The starting design is a nanobody that lies against a BlaI/MecI/CopY family transcriptional regulator, meeting it with CDR2, CDR3 and part of the framework. All structures and binding effects described here are computed, and it would take experiments to confirm them.

Target sequence: MLNQLERKILKIVADSQLLTKPELVKMLNGSAGGSTSTVESAARNLVNKKLLTSISPIGSTCYVITQKGIRLLQDDL

Starting nanobody: EVQLVESGGRLVRTGGSLRLSCAASGSTSSIHIMGWFRQAPGKEREVVALIEVASGGTWHADFVKGRFTISRDNAKNTVYLQMNSLKPEDTAVYYCAALLRGKYRLYWGQGTQVTVSS

Residues are numbered sequentially along each chain, not by an antibody scheme. In CDR2, L50 rests against target L18, I55 and I58, with W59 also on target I55 and E52 on target I58. In CDR3, L106 meets target L18, and Y104 lies across target L19, E23 and M27. The framework sets W108 against target Q17, V47 against target V64, and E44 against target Q67 and I70. Each design mutates the template, the best nanobody so far.

The first design carries E52D, and its predicted affinity is about unchanged. Glutamate leans on target I58 and hydrogen-bonds to the backbone of target G59, whereas aspartate, one carbon shorter, only grazes that loop. These contacts apparently add little net benefit, and the template stays as it is.

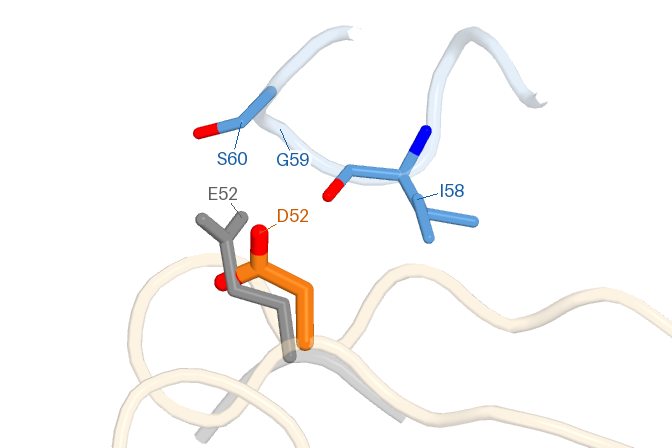
E52D beside target I58, G59 and S60, with the old side chain gray, the new one orange and the target's residues blue. Here and below, any dashes link polar atoms that lie close in one sampled model; the text follows the consensus of the predictions, so the two can differ.

G57Y+L99I is predicted to be harmful. In the template, G57 just brushes target I58, as L99 does target L18 and T20. The mutant cannot be placed reliably, so contacts offer no explanation, although replacing glycine with a large ring could crowd CDR2.

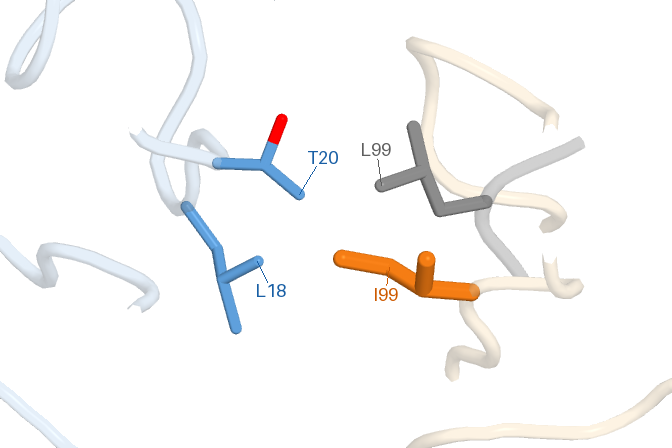
L99I with target L18 and T20.

With L99K, predicted affinity is higher. Where leucine hardly reaches the target, lysine lies along target L18, hydrogen-bonds to its backbone and forms a salt bridge with target E23. Binder L106 also gains contact with target Q17. A hydrocarbon stem ending in a positive charge seems well matched to a site where a leucine sits near an acid. This design becomes the template.

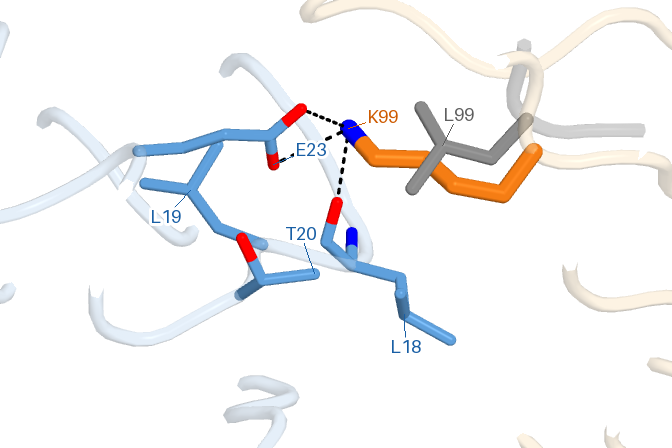
L99K among target L18, L19, T20 and E23.

I33L+E52D+Y104V is expected to give a stronger binder. Position 33 remains loosely apposed to target L18 and C62, and D52 keeps target I58 while letting go of target G59. Valine only skims target E23 and M27, which tyrosine covered, and K99 loses its backbone hydrogen bond. These mostly reduced contacts do not explain the gain or single out one mutation. All three are carried forward.

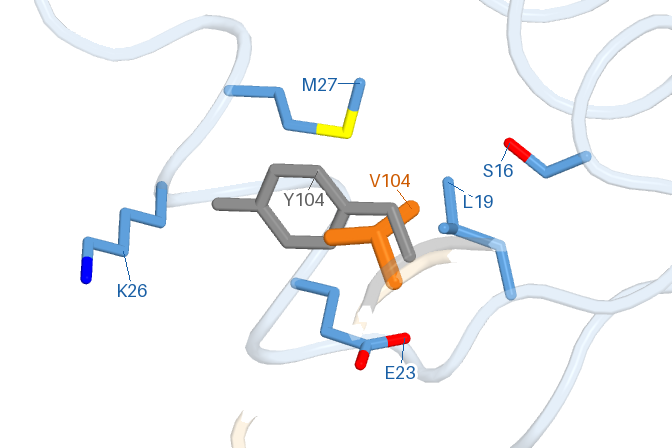
Y104V near target L19, E23 and M27.

For L33W+D52F+W59Y, predicted affinity is lower. W33 now presses on target L18, F52 adds target L18 and P57 to its contact with target I58, and Y59 stays on target I55. However, the nanobody shifts: despite new framework contacts with target Q17 and Q74, L50 leaves target I55, and K99 and L106 come off target L18. The added rings may displace side chains that fit better.

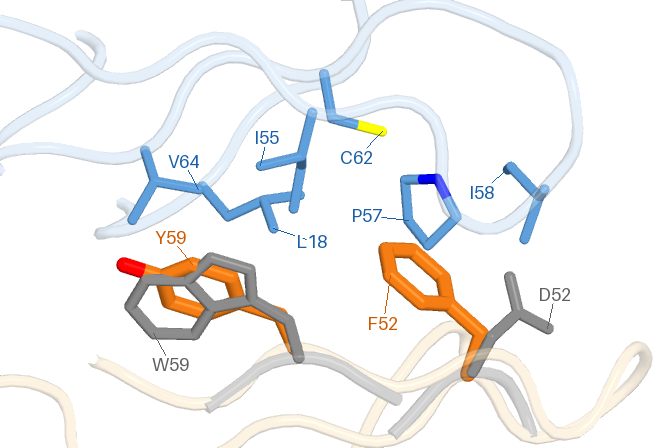
D52F and W59Y with target L18, I55, P57 and I58, the old binder overlaid on the new pose.

L33I+A54G+L106A is predicted to be very harmful. Position 33 is marginal before and after, and position 54 has no lasting contact either way. The clearest change is at 106, where alanine gives up leucine's hold on target Q17 and L18. That lost packing is the likeliest cause, though it is not isolated, and the return of the hydrogen bond from K99 to target L18 does not compensate.

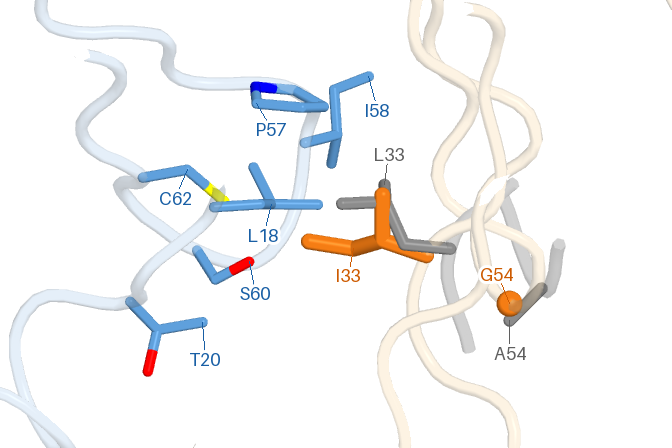
L33I and A54G near target L18, P57, I58 and C62.

A much weaker binder is expected from L33I+D52E+K99R. Two of these mutations restore starting residues, while the third alters the lysine that engages target L18 and E23. Arginine keeps the charge, but its broad, flat tip may fit less well. Without a dependable pose, the loss cannot be apportioned.

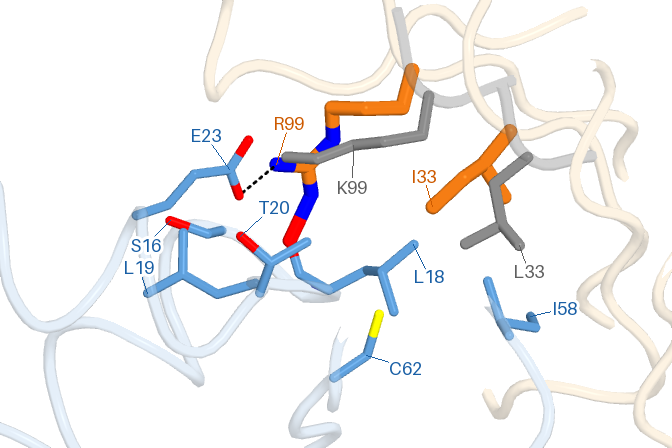
K99R and L33I with target L18, E23, I58 and C62.

With T58W+W59I+L106D, predicted affinity is far lower. In the template, T58 lightly touches target P57, W59 rests on target I55, and L106 covers target Q17 and L18. The mutant's placement is uncertain. A carboxylate beside target L18 would plausibly be costly to shield from water, but the CDR2 mutations may also contribute.

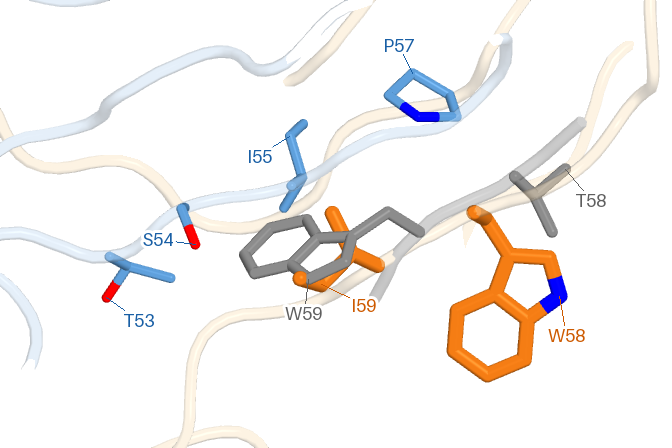
W59I and T58W alongside target T53, S54, I55 and P57.

L50F+D52N+S55R is expected to make a weaker binder. F50 retains leucine's partners, target L18 and I55, while N52 trades packing against target I58 for a hydrogen bond to its backbone. R55, like serine, finds no steady partner, and W59 gains target T53. The cause is unclear, though a rigid ring at 50 may fit the same surface less comfortably.

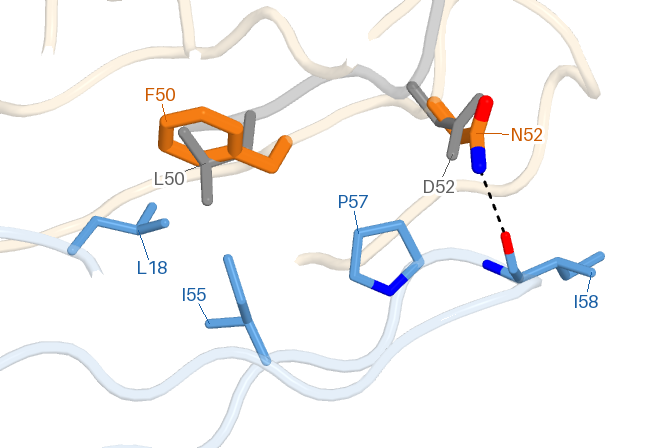
L50F and D52N with target L18, I55, P57 and I58.

D52E+K99L+L106A is predicted to be strongly harmful. No trustworthy pose emerges, but leucine at 99 cannot keep the salt bridge to target E23, and alanine at 106 offers little surface to target Q17 and L18. Both losses probably matter, while the effect of lengthening D52 beside target I58 cannot be separated from them.

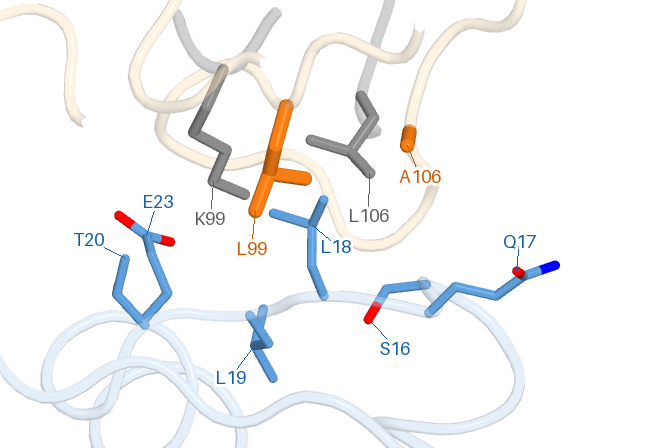
K99L and L106A near target Q17, L18, T20 and E23.

H32Y+W59I is predicted to be helpful. Histidine scarcely reaches target T20, whereas tyrosine settles against target P57 and I58, a nonpolar surface suited to an aromatic ring. Isoleucine keeps tryptophan's contact with target I55 using less bulk, and L33 now reaches that residue too. Target Q67 loses its backbone hydrogen bond with binder E44 but gains a hydrogen bond with E46 and a contact with F63. The pair may seat the nanobody better, and both mutations enter the template.

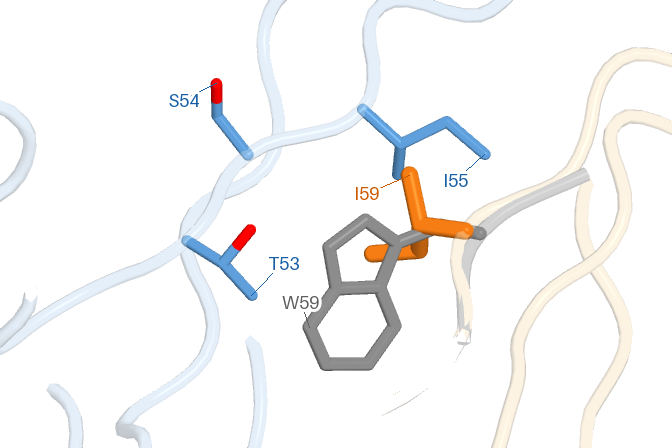
W59I beside target T53, S54 and I55, the old binder overlaid on the new pose.

G102K is predicted to be harmless, with no clear benefit. Neither glycine nor lysine makes a lasting contact from this CDR3 position, so the added charge presumably stays in solvent. The template keeps glycine.

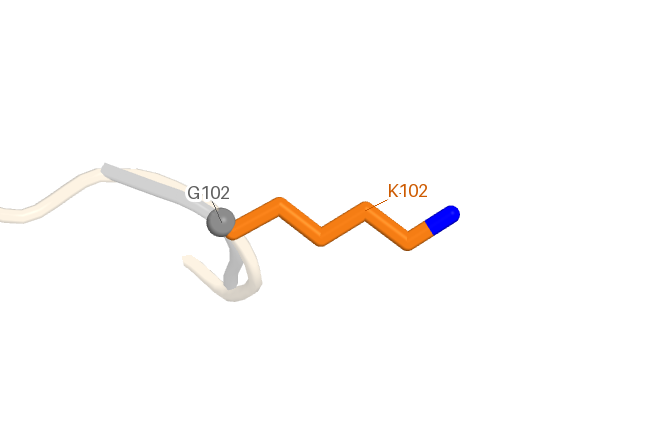
G102K, with no target residue near enough to be drawn.

L33I+K99L+V104Y restores three starting residues, and predicted affinity is lower. I33 keeps target C62 but exchanges target L18 and I55 for target P57. L99 loses the salt bridge and most of its contact with target L18, while Y104 meets target E23 as valine does. Elsewhere, L50 gains target V64 and W108 leaves target Q17. The result fits the earlier advantage of lysine at 99, though position 33 may share responsibility.

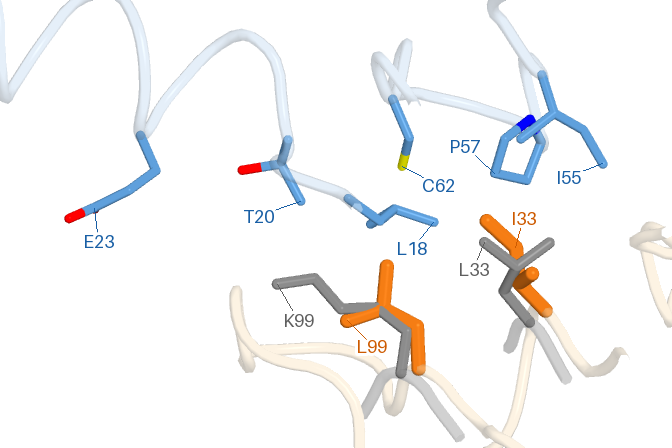
L33I and K99L among target L18, E23, I55, P57 and C62.

G57P+L106W is expected to yield a far weaker binder. The template has G57 at the edge of target I55 and L106 against target L18, but the mutant's contacts cannot be assigned with confidence. Proline could distort the CDR2 backbone, and tryptophan could overfill the space that leucine occupies.

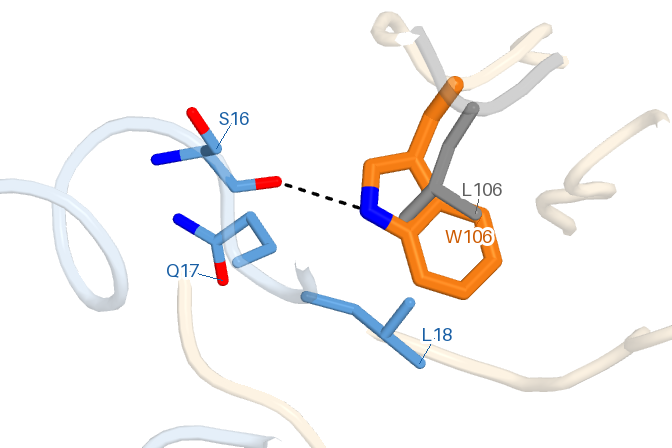
L106W with target S16, Q17 and L18.

After Y32Q+V104T, predicted affinity is much lower. Glutamine only brushes target P57 and I58, where tyrosine sits closely. Threonine still touches target E23, but with a hydroxyl in place of one of valine's methyl groups. Losing the ring is the more visible explanation, although greater polarity at 104 could also carry a cost.

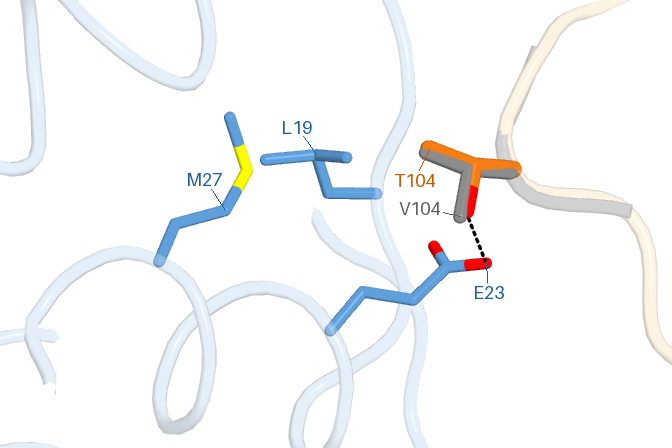
V104T beside target L19, E23 and M27.

L50M+D52G+L106S is predicted to be very harmful. It replaces both L50 and L106, which flank target L18, and removes the side chain resting on target P57. No reliable arrangement is found, so a floppier CDR2 and poorer nonpolar cover of target L18 remain only possible reasons.

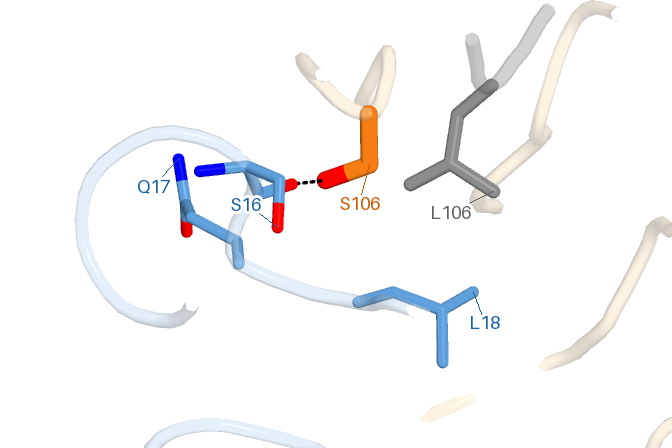
L106S near target S16, Q17 and L18.

I51F+K99V+L106Y is expected to produce a much weaker binder. Its pose is unresolved, but valine cannot replace lysine's charge beside target E23, and tyrosine may be too large for leucine's place on target L18. I51 hardly meets target I55, so phenylalanine there might instead disturb the nanobody's own packing.

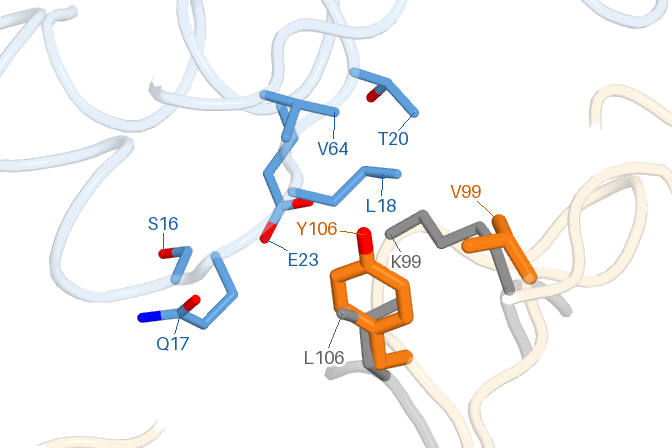
L106Y and K99V with target Q17, L18, E23 and V64.

With Y32L+R101K+L106R, predicted affinity is far lower. The design removes the ring that covers target P57 and I58, puts a charge at the position facing target L18, and conservatively changes a residue that only grazes target I58. The first two changes seem the likelier causes, but there is no secure pose to check this against.

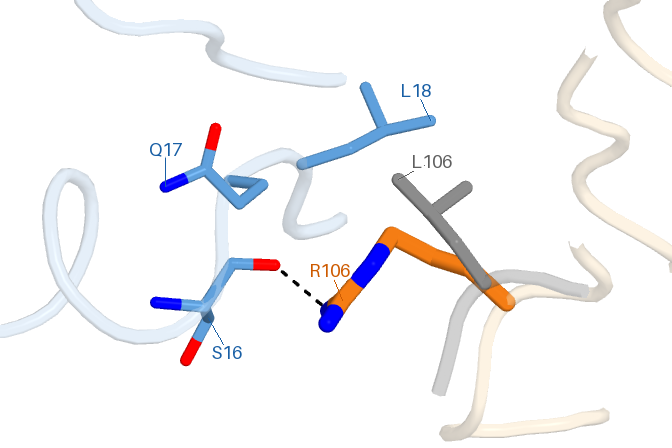
L106R beside target S16, Q17 and L18.

The best design overall carries H32Y+I33L+E52D+W59I+L99K+Y104V. Its predicted affinity is far higher than that of the starting nanobody, and its interface is modelled with moderate confidence.

Final nanobody: EVQLVESGGRLVRTGGSLRLSCAASGSTSSIYLMGWFRQAPGKEREVVALIDVASGGTIHADFVKGRFTISRDNAKNTVYLQMNSLKPEDTAVYYCAAKLRGKVRLYWGQGTQVTVSS

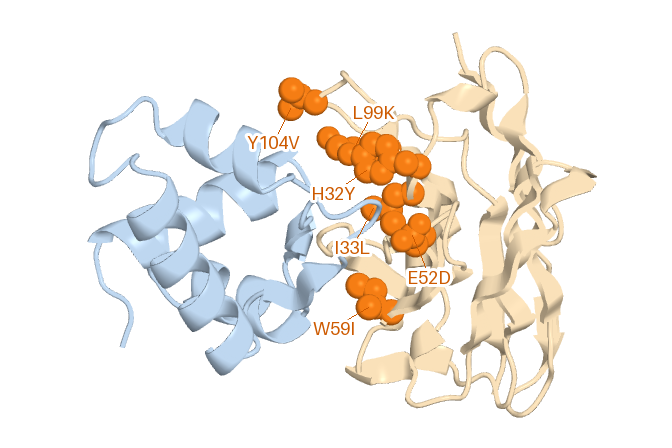
The whole final complex, with the target pale blue, the binder pale orange and the side chains that differ from the start as orange spheres.

The predictions favor a binder that surrounds target L18 and I55 with medium-sized aliphatic side chains, here L33, L50, I59 and L106. Beside this patch they favor lysine at 99, which both lies against target L18 and pairs with target E23, and is the only gain traced to a single mutation. An aromatic residue at 32 appears to suit target P57 and I58. The compact D52 and V104 are supported as part of a combination, while framework F37 and W108 on target Q17, V47 on target V64, and E44, E46 and F63 around target Q67 and I70 complete the interface.

The predictions disfavor giving up K99, even for arginine, and replacing L106 with smaller, polar, charged or aromatic residues, although these substitutions always come with other mutations. The same caution applies to added rings at 33, 50 and 52 and to the loss of G57. A positive charge without a partner, as at 102, brings no predicted benefit. What this target appears to reward is close, uncrowded nonpolar packing with a well-placed salt bridge at its edge.